# Fitting a helical minibinder to a mycobacterial aminotransferase

An exposed arginine, ringed by both charged and greasy binder side chains, marked this site on adenosylmethionine-8-amino-7-oxononanoate aminotransferase from Mycobacteriales. Beside it lay a hydrophobic sheet with more arginines around its rim.

Target sequence: MLRQAEVVVGRQIQFGADRRARVRGIEAGLREGLEPARSLPAVADVRVLGAIGVIEMAQPVDVPVATAAAMEHGIWLRPFRNLVYAMPPYICTQEEIGRITSAMVAVARALT

Starting binder, 92 residues: MSEEELKEKAERVKTAEIFFEILVHKIEDYIGYGEEFLEYIEDFAEYLSEKLKSPELMQKYLRKLKEKIVEVFPEEEREEFLKEVEEIFESQ

This is the structural model for those sequences.
């Protein structure tokens, strides 16, 4: 009982610390990869919180346009209100984050 | 507090509101929740605690998350998820 409780607590602690290190890496990659969207006329802002990246559009997202652009760049996005956002898995590599953010910026550009 | 500092704080609050709306959007989807989703909730709670340093906003968003979970989740499934969300917020 005590050993099993310690293993569960130990795994939680270990995953928590490992997760936070992964999240910081993903967060940095999102901030870097989404930065070009800030210069687009239709973009109000770019926001990143942990492994969630958001391009905030000035107007509600034209869903057919966004969907077509996303598919052209090999990703599926689920637009929500005026947000183009992604929630990459915590195991994503920096190369995968770069591809996701490049696709998100392309979507935002198509919506300009 | 300077005008620039007030404006920066306002942007952080707006960031929290936008991310809360995304979390709510995922809760309403229901089919996408799991351990990975709780990790996004933890990231949100950490932001409220570390970047905003506002116990008031912590309590506000915890209450709103719980209300949405109660609204969306079947009664027999909601209690465990609520407990995990509460533990995440309390651990900050």
């Amino acid at each position: 009982m005590l050993r099993q409780a310690e293993v569960v607590v130990g795994r939680q602690i270990q995953f928590g610390a490992d997760r936070r290190a992964r999240v910081r890496g993903i967060e940095a990659g999102l901030r870097e990869g989404l930065e070009p969207a800030r210069s687009l006329p239709a973009v109000a802002d770019v926001r990143v919180l942990g492994a969630i990246g958001v391009i905030e559009m000035a107007q509600p997202v034209d869903v057919p346009v966004a969907t077509a652009a996303a598919m052209e760049h090999g990703i599926w996005l689920r637009p929500f209100r005026n947000l183009v956002y992604a929630m990459p898995p915590y195991i994503c590599t920096q190369e995968e984050i770069g591809r996701i953010t490049s696709a998100m910026v392309a979507v935002a550009r198509a919506l300009t | 507090m300077s005008e620039e500092e007030l404006k920066e704080k306002a942007e952080r609050v707006k960031t929290a509101e936008i991310f809360f709306e995304i979390l709510v959007h995922k809760i309403e989807d229901y089919i996408g929740y799991g351990e990975e989703f709780l990790e996004y909730i933890e990231d949100f709670a950490e932001y409220l605690s570390e970047k905003l340093k506002s116990p008031e906003l912590m309590q506000k968003y915890l209450r709103k998350l719980k209300e949405k979970i109660v609204e969306v989740f079947p009664e027999e499934e909601r209690e465990e998820f609520l407990k995990e969300v509460e533990e995440i917020f309390e651990s900050q």

All structures and effects on binding described here were computed, and none was measured.

Binder helix 1 ran from that arginine, target Arg47, across target Ile52, Val54, Leu83 and Tyr85 toward Arg78. Helix 2 covered target Leu49 and the loop from Met87 to Tyr90, with its acids facing target Arg19 and Arg20. Every substitution was in the binder, and each variant was built on, and compared with, the best design so far.

## Helix 1 across the sheet

Ile22Phe changed a residue that rested against target Ile52, Leu83 and Tyr85. The variant came out behind in the prediction. The ring additionally reached target Val54 and Phe80, but binder Ile18 left target Leu83 and binder His25 lost its hydrogen bond to target Tyr85. The extra bulk probably kept neighboring residues from seating well.

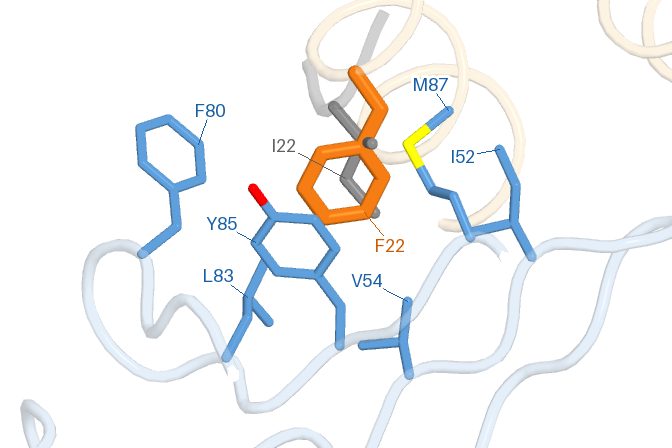
Ile22Phe among target Ile52, Val54, Phe80, Leu83 and Tyr85, with the old side chain gray, the new one orange and target residues blue. Each close-up shows one of several predicted models, with close polar atoms joined by dashes; only those that persist from model to model count as bonds in the text.

Lys26Glu reversed the charge of a side chain lying against target Met87. This design was expected to be a stronger binder, and the substitution was carried forward. Glu26 kept that contact while adding a salt bridge to target Arg78 and a hydrogen bond to target Tyr85. Replacing a positive charge near an arginine with a hydrogen bond acceptor likely helped.

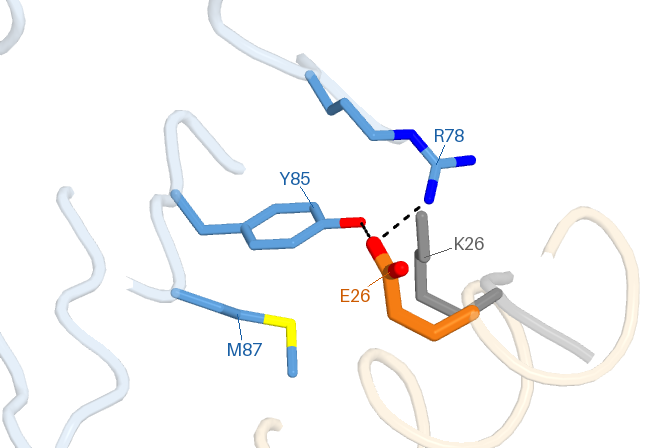
Lys26Glu beside target Arg78, Tyr85 and Met87.

## The hydrophobic strip and its borders

Tyr47Gln replaced the helix 2 aromatic that covered target Leu49. By the model, the variant was far less likely to bind. Glutamine still touched the leucine, but the binder shifted, losing contacts from its Phe37 to target Met87 and from its Tyr40 to target Ala51. Binder Lys51 also approached the like charge of target Arg31. The broad ring may have braced helix 2 in a way a flexible amide could not.

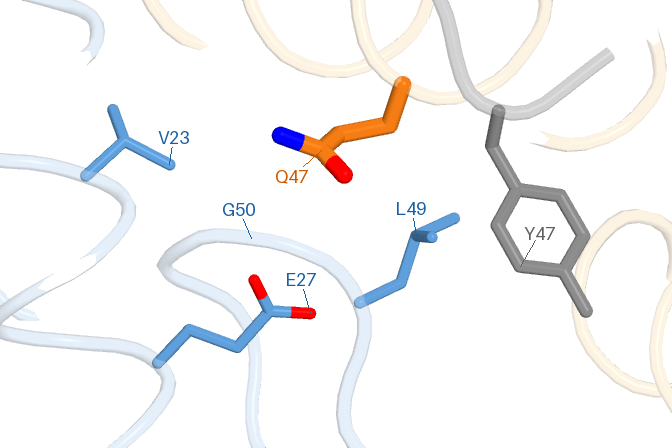
Tyr47Gln near target Val23, Glu27, Leu49 and Gly50.

Ile22Ser/Glu26Arg/Asp43Thr/Phe73Tyr altered binder Ile22 on the hydrophobic sheet, Glu26 at target Arg78, Tyr85 and Met87, Asp43 at target Gly50, and Phe73, a loop residue without a steady partner. The combination came out far behind in the prediction. Ser22 touched only target Tyr85, Arg26 put positive charge beside target Arg78, Thr43 met target Leu49, and Tyr73 stayed out of contact. Lost hydrophobic packing and charge repulsion were plausible causes, though neither was isolated.

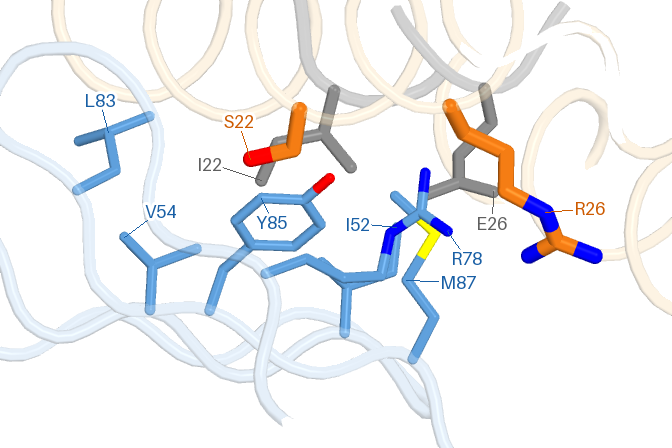
Ile22Ser/Glu26Arg facing target Ile52, Arg78, Leu83, Tyr85 and Met87.

Phe19Val shortened a side chain that spread over target Arg47, Val48, Leu49, Ile52 and Val54. It came out ahead in the prediction and joined Glu26 in the best design so far. Valine touched just Leu49 and Ile52, and the binder repositioned: its Thr15 settled against target Arg47 and Leu49, and its Glu11 gained a backbone hydrogen bond to Arg47. The smaller residue apparently let this end of the helix fit better, even as binder Ile22 left target Ile52.

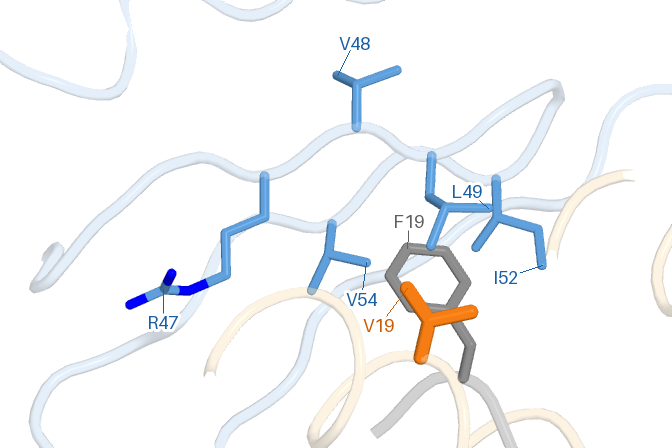
Phe19Val over target Arg47, Val48, Leu49, Ile52 and Val54.

## The polar rim and outer surface

Asp29Ser removed an acid that had paired with target Arg78 at the start but now had no steady contact. The prediction was essentially unchanged, and the substitution was not kept. Serine found no partner either, suggesting that the position contributed little here.

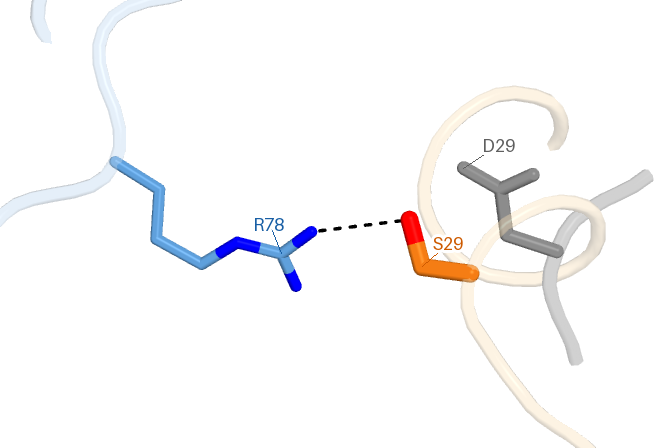
Asp29Ser near target Arg78.

Lys9Leu changed a helix 1 residue that made no lasting contact with the target. The variant was about as likely to bind, by the model. Leucine also stayed off the interface. The salt bridge from binder Lys14 to target Glu56 disappeared, hinting that this pair was dispensable.

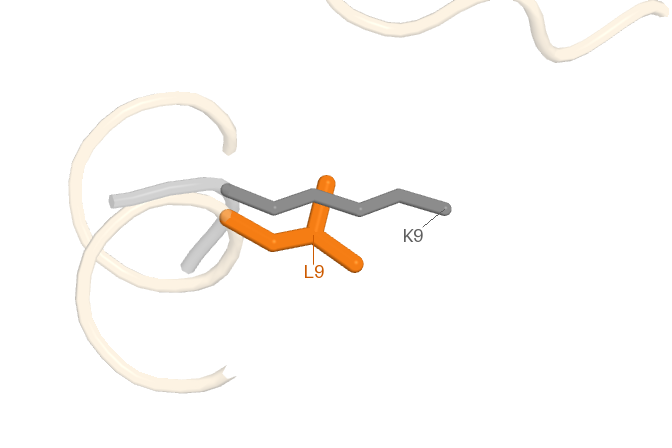
Lys9Leu, with no target residue close enough to be drawn.

Glu11Asp/Glu21Asp/Glu35Asp/Glu36Ile involved four binder acids. Glu11 paired with target Arg47, Glu21 paired with target Arg81, Glu35 was free, and Glu36 lay against target Pro89 and Tyr90. The variant came out level in the prediction. Asp11 and Asp21 preserved their salt bridges, Asp35 reached target Arg11 and the backbone of Gln12, and Ile36 lost touch with the loop. These changes may have canceled out, or each may have been minor.

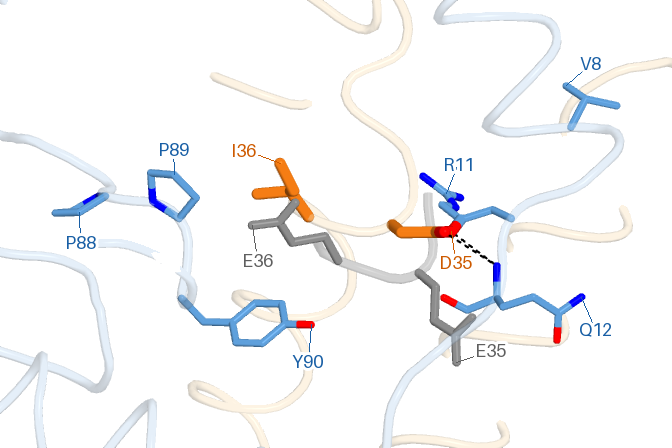
Glu35Asp/Glu36Ile with target Arg11, Gln12, Pro89 and Tyr90.

Glu39Val replaced a residue that leaned on target Tyr90 and made backbone hydrogen bonds to it and to target Arg19. Expected binding stayed about the same. Valine nestled against both residues, and binder Glu42 gained a salt bridge to target Arg20, perhaps offsetting the hydrogen bonds lost around Tyr90.

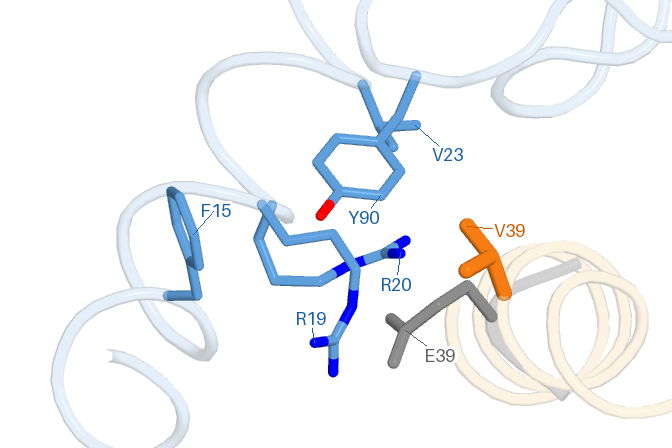
Glu39Val beside target Arg19, Arg20 and Tyr90.

Glu11Asp, on its own, shortened the acid that paired with target Arg47 close to the like charge of target Asp45. It finished neither ahead nor behind in the prediction. Aspartate retained both the salt bridge and the backbone hydrogen bond, so either length of acid seemed adequate.

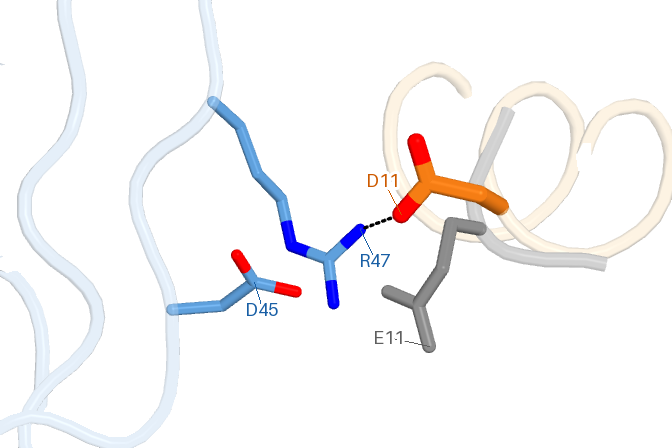
Glu11Asp next to target Asp45 and Arg47.

Glu26Gln neutralized the residue that contacted target Arg78, Tyr85 and Met87. By the model, binding was about equally likely, and Glu26 stayed. Glutamine gave up the salt bridge but kept the Tyr85 hydrogen bond and the Met87 contact. The earlier gain at this position therefore probably owed more to removing lysine and bonding to the tyrosine than to the ion pair.

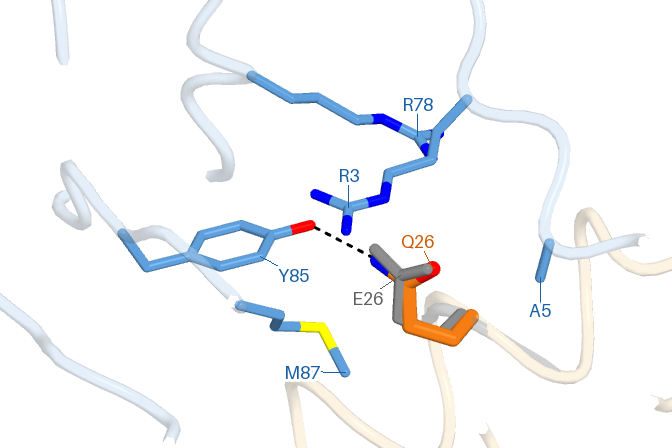
Glu26Gln with target Arg78, Tyr85 and Met87.

Glu39Ala trimmed the binder glutamate at target Arg19 and Tyr90 to a methyl group. The variant was expected to bind about as well as the best design so far. Alanine touched only Arg19. Together with the valine result, this suggested that position 39 needed neither charge nor length.

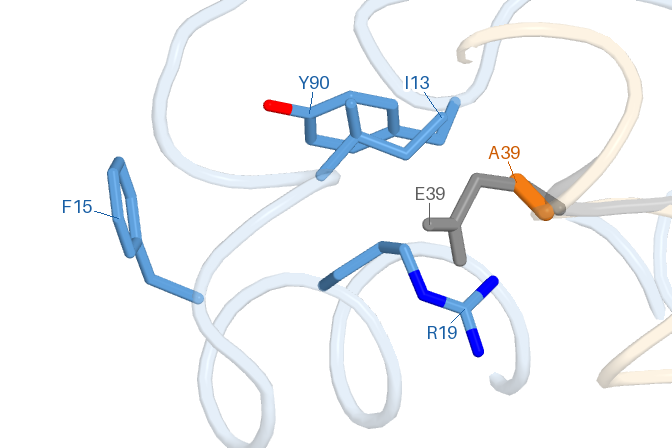
Glu39Ala near target Ile13, Phe15, Arg19 and Tyr90.

Tyr33Phe/Glu36Arg/Glu42Lys/Glu50Ser changed a binder loop tyrosine with no steady contact, the acid at target Pro89 and Tyr90, and the acids paired with target Arg19 and Arg20. The prediction came out even. Arg36 hydrogen bonded to the backbone of target Met87, Lys42 lay against target Arg19 despite their like charges, and Phe33 and Ser50 had no partners. Salt bridges at an exposed rim compete with water, which may explain the tolerance.

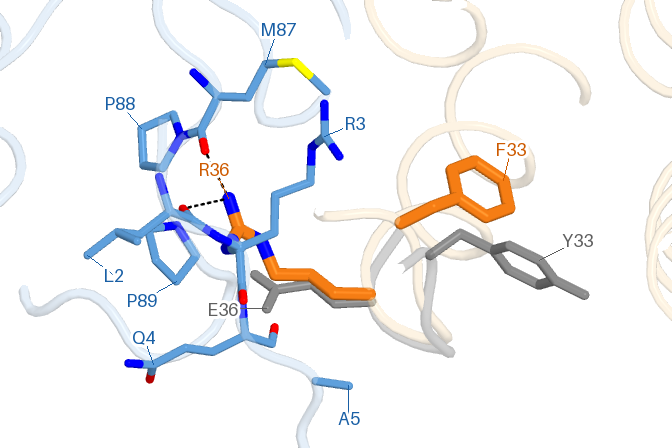
Tyr33Phe/Glu36Arg with target Arg3, Met87, Pro88 and Pro89.

Glu35Tyr put an aromatic at a helix 2 position that had no stable target contact. It was no more or less likely to bind, by the model, and was not retained. The ring also went unpartnered, so it presumably buried little new surface.

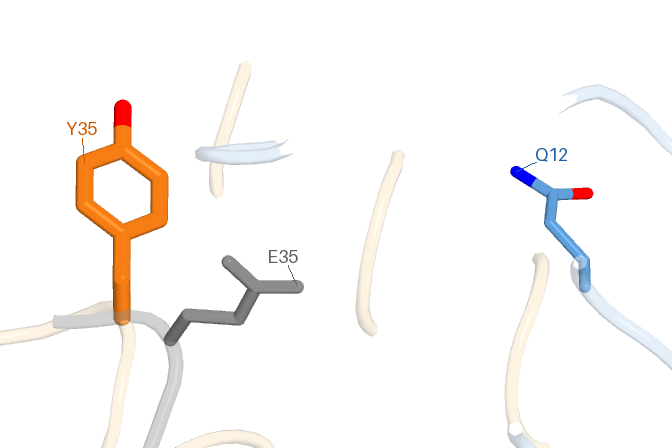
Glu35Tyr near target Gln12.

## The central patch and neighboring loops

Ile22Phe was next made in the design carrying Val19 and Glu26, where the isoleucine touched target Val54, Leu83 and Tyr85. The variant was expected to be a far weaker binder. Phenylalanine reached target Ile52, Phe80 and Met87 but gave up Leu83. The contacts alone did not explain the size of the drop, although both tests suggested that a rigid ring fitted here poorly, however many residues it touched.

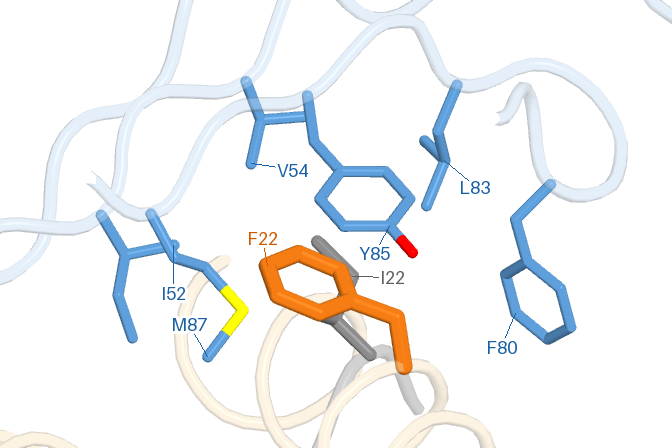
Ile22Phe among target Ile52, Val54, Phe80, Leu83, Tyr85 and Met87.

Thr15Asp/Glu26Gln/Tyr40Met/Glu50Asp spanned both helices. Binder Thr15 touched target Arg47 and Leu49, while Glu26 and Glu50 paired with target Arg78 and Arg20, respectively. Binder Tyr40 lay among target Ala51, Ile52, Met87 and Tyr90, hydrogen bonding to the backbone of Met87 and Pro88. The variant fell far behind in the prediction.

Met40 touched only target Ile52 and Met87 and made no hydrogen bonds. Asp15 formed a salt bridge with target Arg47 but left Leu49, Gln26 hydrogen bonded to target Arg78, and Asp50 lost its partner. Since Glu26Gln alone had been neutral, losing the tyrosine's ring and hydroxyl was a likelier cause, but its effect could not be separated from the others, including the new charge at position 15.

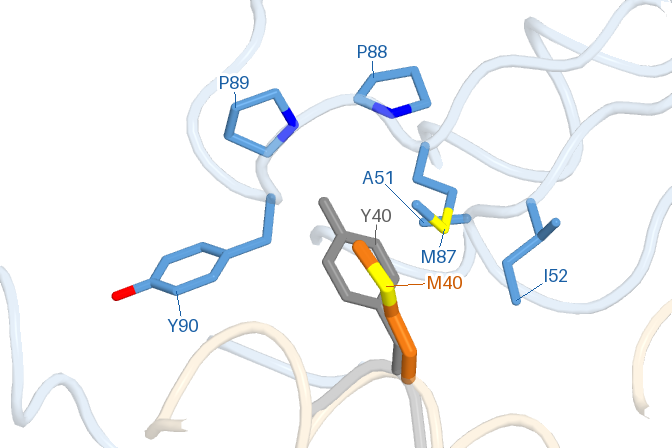
Tyr40Met against target Ala51, Ile52, Met87, Pro88 and Tyr90.

His25Leu exchanged a residue resting on target Phe80. The two designs came out level in the prediction, and histidine stayed. Leucine touched target Arg78 as well as Phe80, suggesting that ordinary nonpolar contact was enough at this edge.

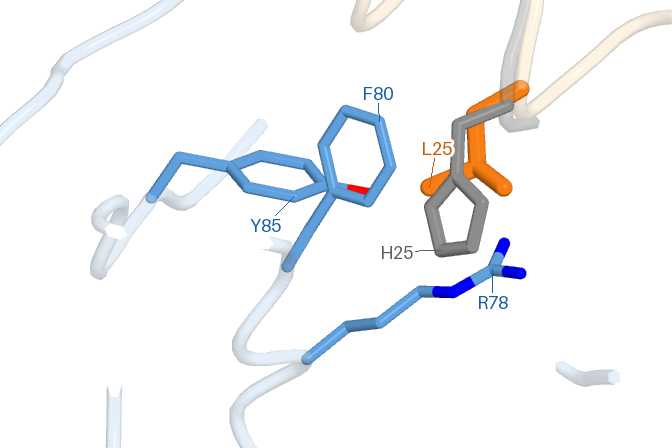
His25Leu beside target Arg78, Phe80 and Tyr85.

## The flanking arginines

Glu21Asp/Asp29Ser/Gly34Tyr/Asp43Ser changed the binder acid paired with target Arg81, two positions without steady contacts, and binder Asp43. That aspartate formed a salt bridge with target Arg19, hydrogen bonded to Tyr90 and lay against Val23 and Gly50. By the model, the variant was more likely to bind, and all four substitutions were kept.

Asp21 held the salt bridge and also rested against target Arg81, Ser29 only grazed target Arg78, Tyr34 made no steady contact, and Ser43 hydrogen bonded to target Arg20. Binder Leu23 also gained contact with target Ile52. A small neutral residue at position 43 may have been easier to bury than a carboxylate, but no single substitution could be credited, and Asp29Ser alone had made no clear difference.

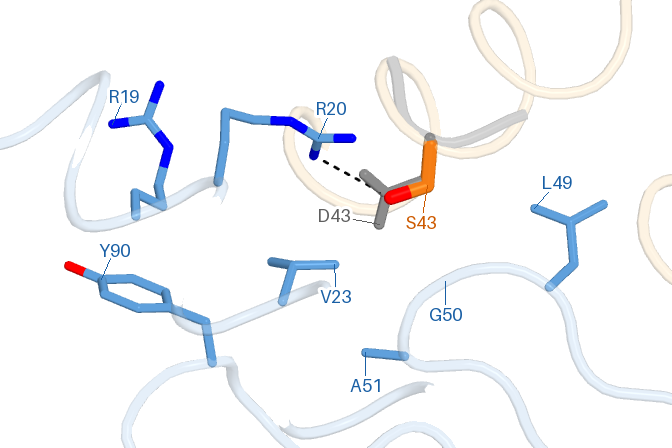
Asp43Ser among target Arg19, Arg20, Val23, Gly50 and Tyr90.

## The whole interface

The best design overall carried Phe19Val/Glu21Asp/Lys26Glu/Asp29Ser/Gly34Tyr/Asp43Ser. It came out far ahead of the starting binder in the prediction, with a confidently modeled interface.

Final sequence: MSEEELKEKAERVKTAEIVFDILVHEIESYIGYYEEFLEYIESFAEYLSEKLKSPELMQKYLRKLKEKIVEVFPEEEREEFLKEVEEIFESQ

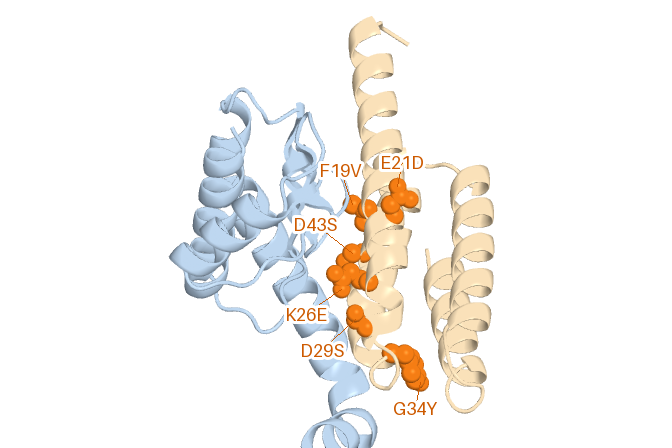
The final complex, with the target pale blue, the binder pale orange and side chains that differ from the start as orange spheres.

The predictions favored compact, branched hydrophobic residues where helix 1 crossed the sheet: valine at binder position 19 against target Leu49 and Ile52, and isoleucine at 22 against target Val54, Leu83 and Tyr85. At binder position 26 they favored glutamate or glutamine, either of which could hydrogen bond to target Tyr85. On helix 2 they supported keeping Tyr47 over target Leu49 and, less certainly, Tyr40 against the backbone of target Met87 and Pro88.

The rim was more forgiving. Either acid served at binder positions 11 and 21, opposite target Arg47 and Arg81, and binder positions 25, 29, 35, 36 and 39 accepted different side chains. Serine at 43 was favored only as part of a combination. The predictions argued against phenylalanine at binder positions 19 and 22, positive charge at 26 and glutamine in place of Tyr47. On the weaker evidence of combined substitutions, they also discouraged shrinking Ile22 to serine or giving up Tyr40.